# Side-chain replacements in an antibody Fv designed against a bacterial cupin domain protein

The target is an (S)-ureidoglycine aminohydrolase cupin domain-containing protein from Flavobacteriales, with the sequence: MEVIKLSYPENDCYLKYIIQKQEKGIAVDCGSVVLKKGQKLDFKTLDSHEISYLISGKLKVFTKDGNEKIMNAGDLIYLNKDEIRKTETLEKSEILFFLFKED

The starting binder is an antibody Fv of 230 residues, comprising VH and VL: VH: QVELVQSGAEVKKPGESLKISCKGSGYTFTDYWIGWVRQAPGKGLEWMGEIKTRRSYTEYSPSFQGQVTISADKSISTAYLQWSSLKASDTAMYYCARTYLYSTPFDYWGQGTLVTVSS VL: DIALTQPASVSGSPGQSITISCTGTSSDGGRWNTFSWYQQHPGKAPKLMIYEDDKRPSGVSNRFSGSKSGNTASLTISGLQAEDEADYYCSSSAAGTDIIVFGGGTKLTVL

Co-folded model of the target and the binder:
């Protein structure tokens, strides 16, 4: 059992991995993201299921079909490993993410 | 300071194998991906593929799928590009370049490895 | 069929502004992700000049600017100087793919 204080990326990287575990064919990654106002994340996959929690800030999230959703602080998003989204950052945002993949 | 240092130039014959390397320093290797880019003499840049270094997941351009193998050794912060059987058409400059997660820009490039394949 | 199309060459005189275009096409008519631009001098590795359509990395002159309209990205170089003579490549990916594409490159000549 480990208790780890949440920390955020420093310098020029927007993402920091905090926990990385491998348990009998399941890979689990957990980390944090800091996005500046106006920062964009492109449509890409991570080959993993994703749960992300918006700790603070505000995001506009676009589906592949062009639908838009606003995420506010306290919101969660869930993505299947084949789903993608584009993100535009409306306010400086801090995110806790979890990635799950069957090896 | 971020640096990508590639292995030296190679002169090979058709049918020989080759593995070239790209060592990253000055940053956390597993936080970024490494892409490989080919430039034939006098030609443009061609993306060959990339490796997602944290778990060694690879993606290949359809043009290069099955032609090369991309790999990495996280313990020494090094990515590799490998051919099992070189062809004369593989003569080119090969660059490694670092990219952001969820992004397409290559912000740092290696110096290049010239591969010459001739009889 | 995924491609980025650039003019083969452009030219300008010192002090002028020039613009290099890059148009993304795909057989399904899909969207493109953000565009980036690279400068390559002879015998040198490419250097990132523009990312996220219009952003400059630290250390890149503000004479370089980028923009995007639809699937067409533009690199504009103002106050053209002799050292700007180089090859310029755009890059992006079609949305929903992990395949990165480079344009064919544009040779900039400063006369």
């Amino acid at each position: 059992m480990e208790v780890i204080k949440l920390s955020y990326p420093e310098n020029d990287c927007y993402l920091k991995y905090i926990i990385q575990k491998q348990e009998k064919g399941i890979a689990v990654d957990c980390g944090s993201v800091v996005l500046k106002k106006g920062q964009k994340l492109d449509f890409k996959t991570l080959d993993s299921h994703e749960i992300s929690y918006l700790i603070s800030g505000k995001l506009k999230v676009f589906t592949k079909d062009g639908n838009e959703k606003i995420m506010n602080a306290g919101d969660l998003i869930y993505l299947n490993k084949d789903e993608i989204r584009k993100t535009e950052t409306l306010e400086k945002s801090e995110i806790l993410f979890f990635l799950f993949k069957e090896d | 300071q971020v640096e990508l240092v590639q292995s030296g130039a190679e002169v090979k014959k058709p049918g020989e194998s080759l593995k070239i390397s790209c060592k990253g320093s000055g940053y956390t290797f597993t936080d970024y991906w490494i892409g490989w880019v080919r430039q034939a003499p006098g030609k443009g840049l061609e993306w060959m593929g990339e490796i997602k270094t944290r778990r060694s997941y690879t993606e290949y351009s359809p043009s290069f799928q099955g032609q090369v193998t991309i790999s990495a050794d996280k313990s020494i912060s090094t990515a590799y590009l490998q051919w099992s059987s070189l062809k004369a058409s593989d003569t080119a400059m090969y660059y490694c370049a670092r990219t952001y997660l969820y992004s397409t820009p290559f912000d740092y490039w290696g110096q290049g490895t010239l591969v010459t394949v001739s009889s | 069929d995924i491609a980025l199309t650039q003019p083969a060459s452009v030219s300008g005189s010192p002090g002028q502004s020039i613009t290099i275009s890059c148009t993304g096409t795909s057989s399904d008519g899909g969207r493109w992700n953000t565009f980036s631009w690279y400068q390559q001098h002879p015998g040198k590795a490419p250097k990132l000049m523009i990312y996220e359509d219009d952003k400059r990395p630290s250390g890149v002159s503000n004479r370089f600017s980028g923009s995007k309209s639809g699937n067409t990205a533009s690199l504009t170089i103002s106050g053209l100087q002799a050292e700007d003579e180089a090859d310029y490549y755009c890059s992006s990916s079609a949305a929903g793919t992990d395949i990165i594409v480079f344009g064919g490159g544009t040779k900039l000549t400063v006369l």

Numbering runs sequentially along each chain rather than by an antibody scheme, and binder residues are labelled VH or VL. Every structure and binding effect described here is computed, not measured.

In the starting model, CDR-H3 lies against target Y14, L15, L41 and L46 and pairs its backbone with target D42. On one side, CDR-H2 meets a largely polar patch around target Q20, Q22 and D29. On the other, the VL loops follow the target segment from K40 to T45. Each trial modifies the current lead, initially the starting design, and is judged against it.

## 1. VH L101G/Y102F and VL D98F

Owing to VH L101G/Y102F and VL D98F, the complex is predicted to weaken. The variant cannot be placed reliably on the target, so only the old contacts are informative. VH L101 rests on target L15, VH Y102 hydrogen-bonds to target E50, and VL D98 to target T45. The replacements remove the groups suited to these roles, but their separate effects are unknown. None is kept.

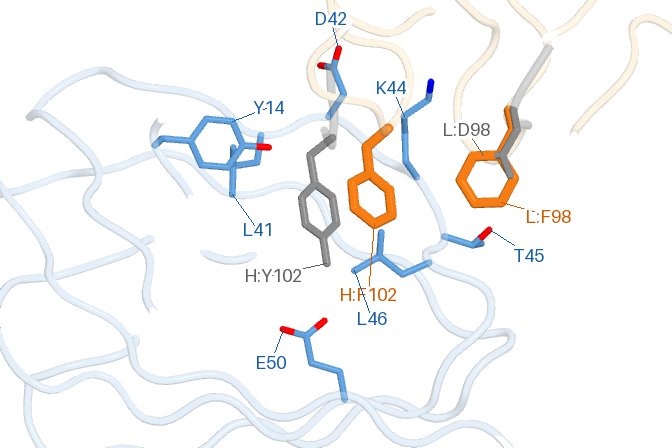
VH Y102F and VL D98F, overlaid on the earlier pose near target T45, L46 and E50, with old side chains gray, new ones orange and target residues blue. Here and below, any dashes link polar atoms that lie close in one sampled model; the discussion ignores those that don't recur across predictions.

## 2. VH Y32F

Taken alone, the VH Y32F variant is expected to bind about as tightly as the current lead. Either ring lies against target C13, which suggests that the hydroxyl contributes little. VH W33 loses contact with target L46 at no evident cost. The starting design remains the lead.

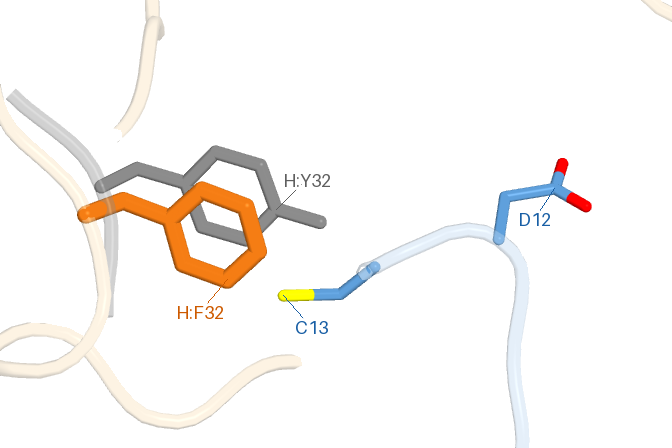
VH Y32F beside target D12 and C13.

## 3. VL R31E

For VL R31E, the prediction is enhanced binding. The CDR-L1 arginine only grazes target G66, whereas glutamate lies against target F43 and forms a salt bridge with target K86. Matching that lysine with an opposite charge probably explains the gain, even though VL K55 now approaches the like-charged target K40. The replacement is carried forward.

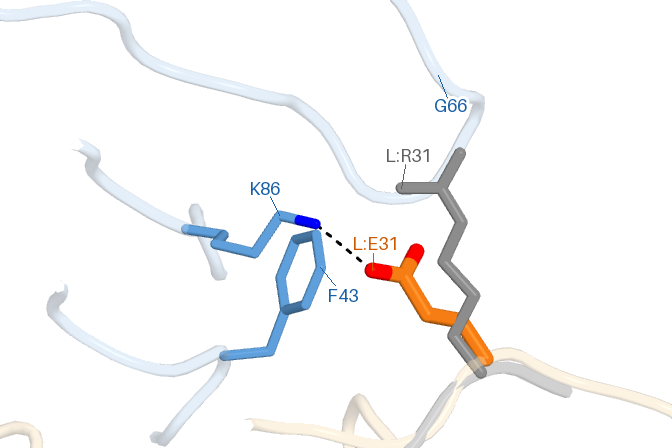
VL R31E with target F43, G66 and K86.

## 4. VH P105Y

With VH P105Y, the modelled complex strengthens. Neither residue at this CDR-H3 position holds a steady contact with the target, so direct interactions do not explain the result. Elsewhere, VH R55 gains packing against target Q20 and D29, and VH Y102 against target R85. The tyrosine may help the loop settle differently, and it joins the current lead.

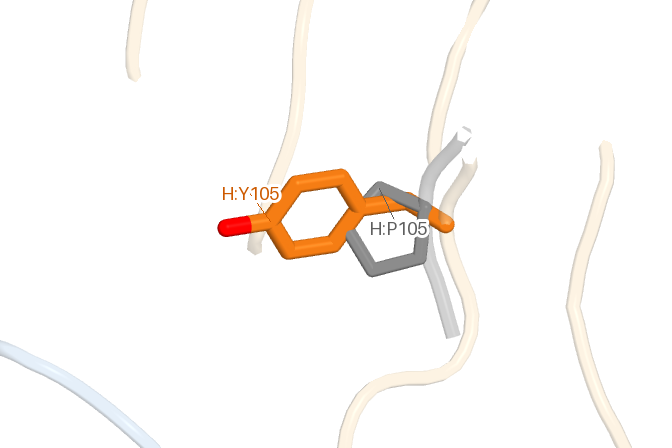
VH P105Y, with no target residue near enough to be drawn.

## 5. VH R54Q

On its own, VH R54Q is predicted to bind much as the current lead does. Both CDR-H2 residues lie against target Y17 and Q20, while the hydrogen bonding moves from target Q20 to Y17 and D29. This looks like an even exchange, in which the positive charge is dispensable. Arginine is retained.

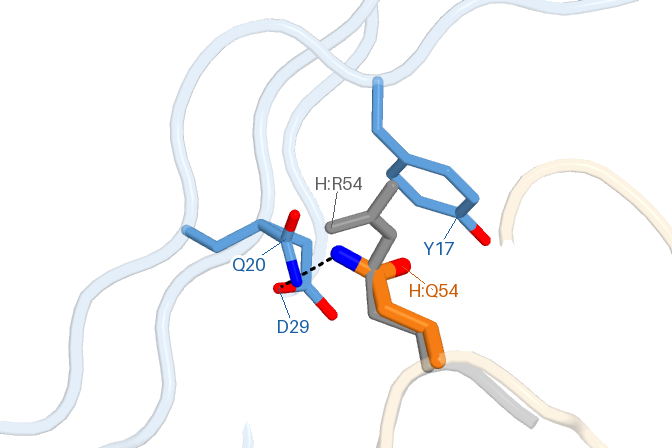
VH R54Q with target Y17, Q20 and D29.

## 6. VH D31F/Y57Q and VL T34D

For VH D31F/Y57Q with VL T34D, the prediction is greatly reduced binding. VH F31 gains packing on target C13 and L15 to Y17, while VH Q57 largely gives up the tyrosine's contact with target K101.

In CDR-L1, VL T34 hydrogen-bonds to target D42 through both side chain and backbone. Aspartate keeps the backbone bond and reaches target K86, but sets its negative charge beside target D42. Repulsion is a plausible cause, although no variant isolates it. All three replacements are dropped.

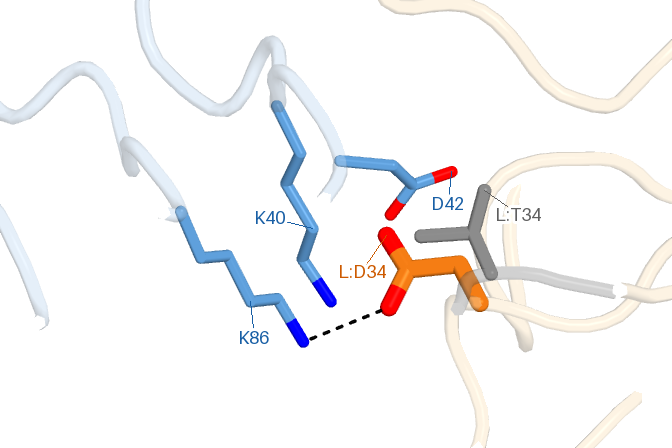
VL T34D with target K40, D42 and K86.

## 7. VL D98L

Owing to VL D98L, the computed complex weakens sharply. The CDR-L3 aspartate hydrogen-bonds to the backbone and side chain of target T45. Leucine still touches target K44 and T45, but its side chain cannot form such bonds. Nonpolar contact appears a poor substitute at this polar loop, and the lead is unchanged.

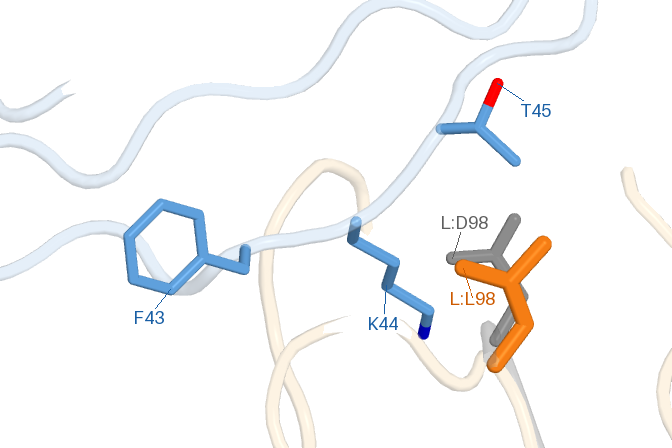
VL D98L against target F43, K44 and T45.

## 8. VH R55Q

Taken alone, the VH R55Q variant is expected to bind less tightly than the current lead. This CDR-H2 arginine forms a salt bridge with target D29 and hydrogen-bonds to target Q22 and the backbone of K21 and V28. Glutamine, shorter and neutral, offers only a hydrogen bond to target D29. The patch seems to need the reach and charge of arginine, which is retained.

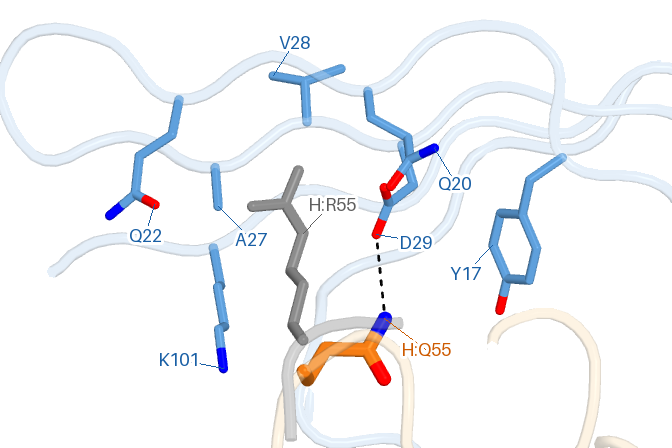
VH R55Q among target Q20, Q22, A27, V28 and D29.

## 9. VH Y102W

For VH Y102W, the prediction is essentially unchanged binding. Tryptophan preserves the CDR-H3 backbone bond to target D42 and the packing on target L41 and L46. It forfeits the tyrosine's hydrogen bonds to target E50 and R85 but reaches target L15 and V33, so added nonpolar contact may offset the loss. The replacement is not adopted.

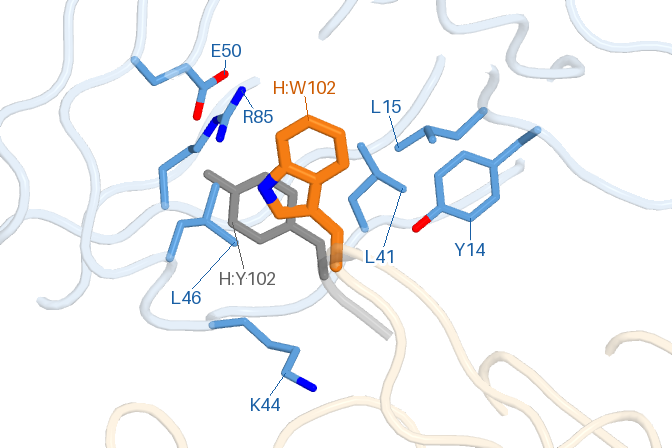
VH Y102W among target L15, L41, L46, E50 and R85.

## 10. VH Y32V/Y102L and VL D98N

With VH Y32V/Y102L and VL D98N, the complex is predicted to strengthen greatly. VH position 32 is marginal to the interface before and after. VH L102 gives up target E50 and R85, but keeps the packing on target L41, K44 and L46 and the backbone bond to D42. VL N98 preserves the hydrogen bonds to target T45 and adds contact with K44.

Elsewhere, VH R98 gains a salt bridge with target D12, and VH D31 engages target K16 and the backbone of Y17. The Fv may therefore sit better as a whole, though no single replacement can take the credit. All three enter the current lead.

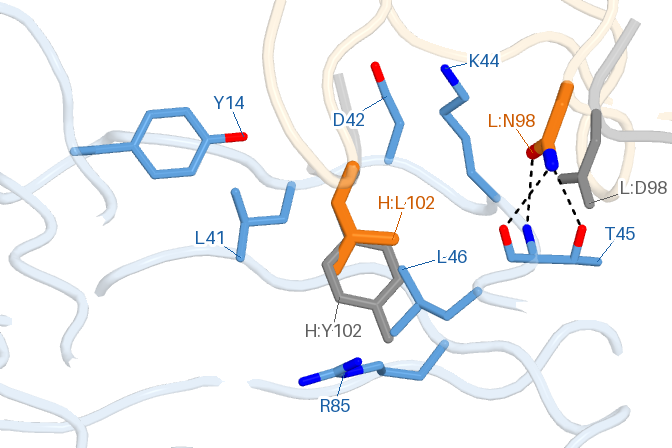
VH Y102L and VL D98N with target L41, D42, K44, T45 and L46.

## 11. VH G26A/E50D/Y57Q

Taken as a whole, the VH G26A/E50D/Y57Q variant is expected to bind about as tightly as the current lead. VH G26 and E50 only skim the target, and their replacements make no steady contact. VH Y57 rests on target K101 and hydrogen-bonds to target D103, whereas glutamine bonds to target D47 and K101. This edge seems to accept either arrangement. The lead stays as it is.

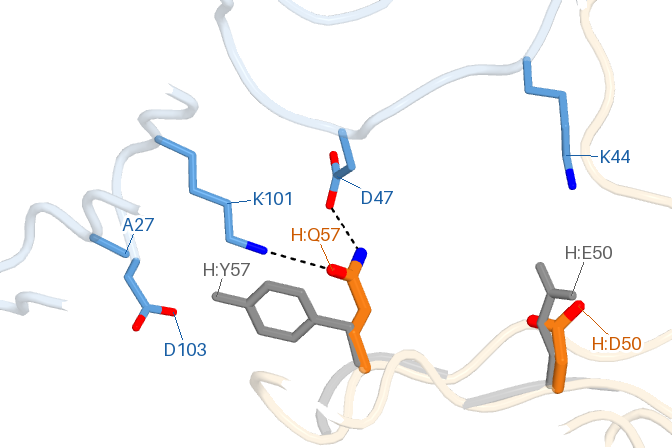
VH E50D/Y57Q with target K44, D47, K101 and D103.

## 12. VH L102P

For VH L102P, the prediction is a large reduction in binding. Proline retains the backbone bond to target D42 but trades contact with target L46 for Y14. VH L101 also leaves target L15, and the salt bridge between VH R98 and target D12 disappears. The constrained proline backbone may distort CDR-H3 beyond the replaced position. Leucine is kept.

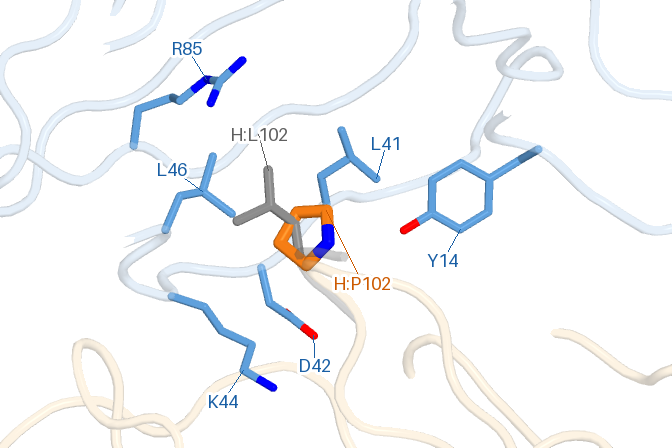
VH L102P with target Y14, L41, D42, K44 and L46.

## 13. VH L102I

Owing to VH L102I, the modelled complex weakens. Isoleucine still meets target L41 and L46 but no longer rests on K44. It takes over the backbone hydrogen bond to target Y14 from VH L101, and VL N98 loses its bond to the side chain of target T45. Since the two residues are isomers, branching next to the backbone is a likelier cause than size. The replacement is discarded.

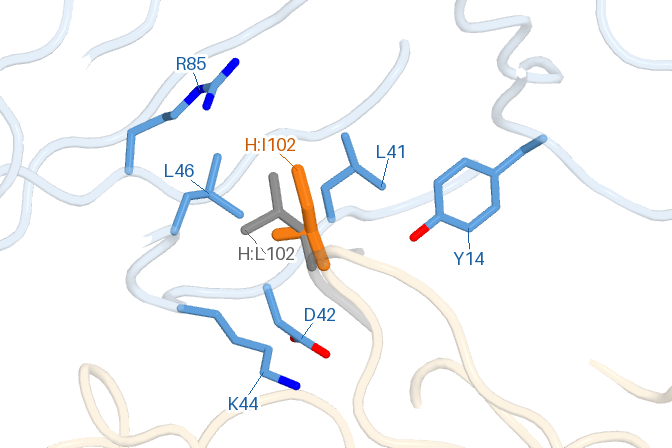
VH L102I with target Y14, L41, D42, K44 and L46.

## 14. VH Y100L

By itself, the VH Y100L variant is predicted to bind about as tightly as the current lead. Both side chains cover target C13 and Y14, suggesting that nonpolar bulk serves this CDR-H3 position with or without an aromatic ring. Tyrosine stays in the lead.

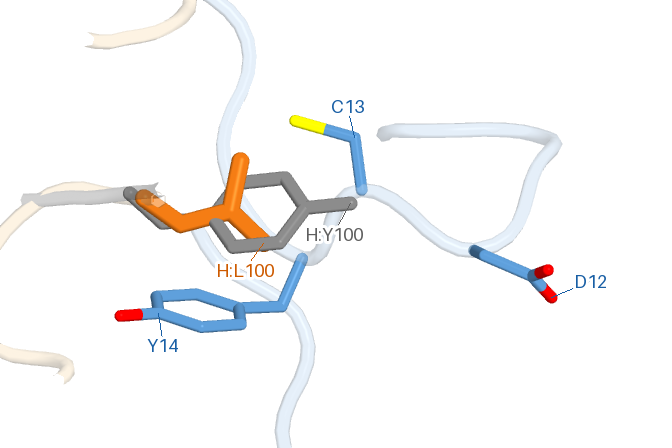
VH Y100L beside target D12, C13 and Y14.

## 15. VH Y105D

For VH Y105D, the prediction is reduced binding. In the current lead the tyrosine only brushes target Y14, and aspartate makes no lasting contact. Nearby, however, VH S103 loses its hydrogen bond to target Y14. As in the comparison with proline, tyrosine may act indirectly by supporting the shape of CDR-H3, and it is retained.

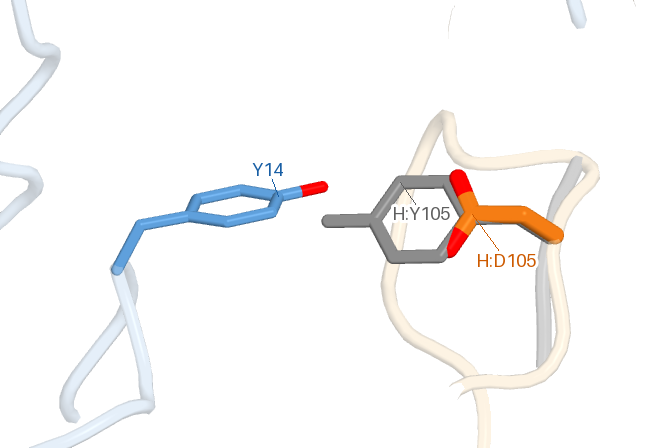
VH Y105D with target Y14.

## 16. VL E52D

With VL E52D, the complex is predicted to weaken. Both CDR-L2 residues touch target K40 and hydrogen-bond to its backbone, but the shorter aspartate no longer lies against target Q39. VL K55 also loses its bond to the backbone of target G38, and VH R98 its salt bridge with target D12. Because the charge is conserved, reach probably matters here. Glutamate is kept.

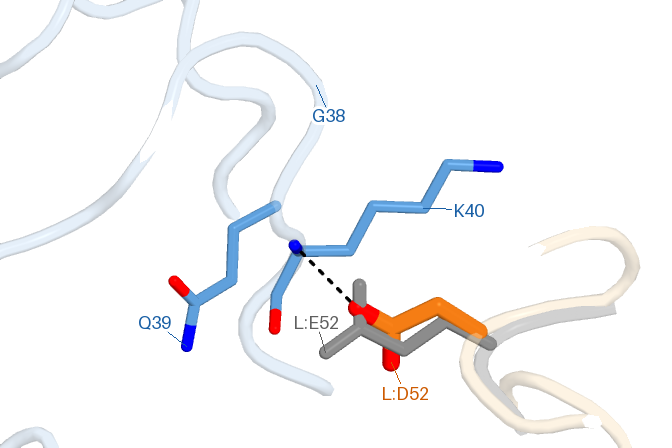
VL E52D with target G38, Q39 and K40.

## The resulting design and the preferences of the site

The best design overall is that of trial 10, which carries VH Y32V/Y102L/P105Y and VL R31E/D98N and is predicted to bind far better than the start. Its sequence is: VH: QVELVQSGAEVKKPGESLKISCKGSGYTFTDVWIGWVRQAPGKGLEWMGEIKTRRSYTEYSPSFQGQVTISADKSISTAYLQWSSLKASDTAMYYCARTYLLSTYFDYWGQGTLVTVSS VL: DIALTQPASVSGSPGQSITISCTGTSSDGGEWNTFSWYQQHPGKAPKLMIYEDDKRPSGVSNRFSGSKSGNTASLTISGLQAEDEADYYCSSSAAGTNIIVFGGGTKLTVL

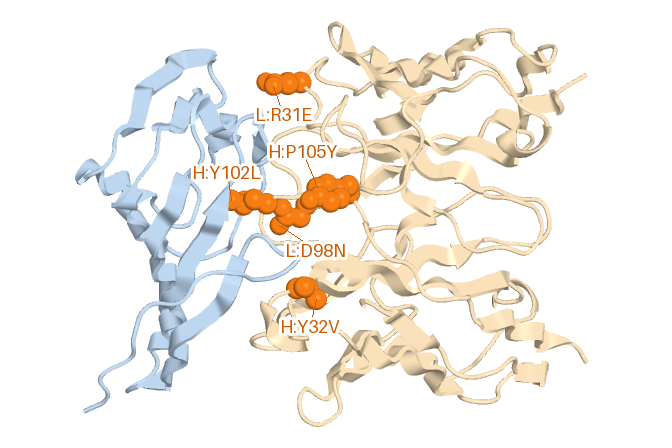
The final complex, with the target pale blue, the binder pale orange and the side chains that differ from the start as orange spheres.

At the centre of the interface, the predictions favor a CDR-H3 that lays VH L101 and L102 against target L15, L41 and L46 while its backbone bonds to target Y14 and D42. Leucine is preferred to isoleucine and especially to proline at VH 102, although its advantage over tyrosine is never isolated. Tyrosine is favored over proline or aspartate at VH 105, despite scarcely meeting the target.

Around this centre, the predictions favor polar side chains of matching charge and sufficient length: arginine at VH 55 for target D29, glutamate at VL 31 for target K86, and glutamate at VL 52 for target Q39 and K40. VL 98 is best served by a hydrogen-bonding partner for target T45, such as asparagine or aspartate. VH 32, 54, 57 and 100 appear more permissive. The models argue against shortening VH R55 or VL E52, placing a hydrophobic residue at VL 98 and, less certainly, setting an acid at VL 34 beside target D42.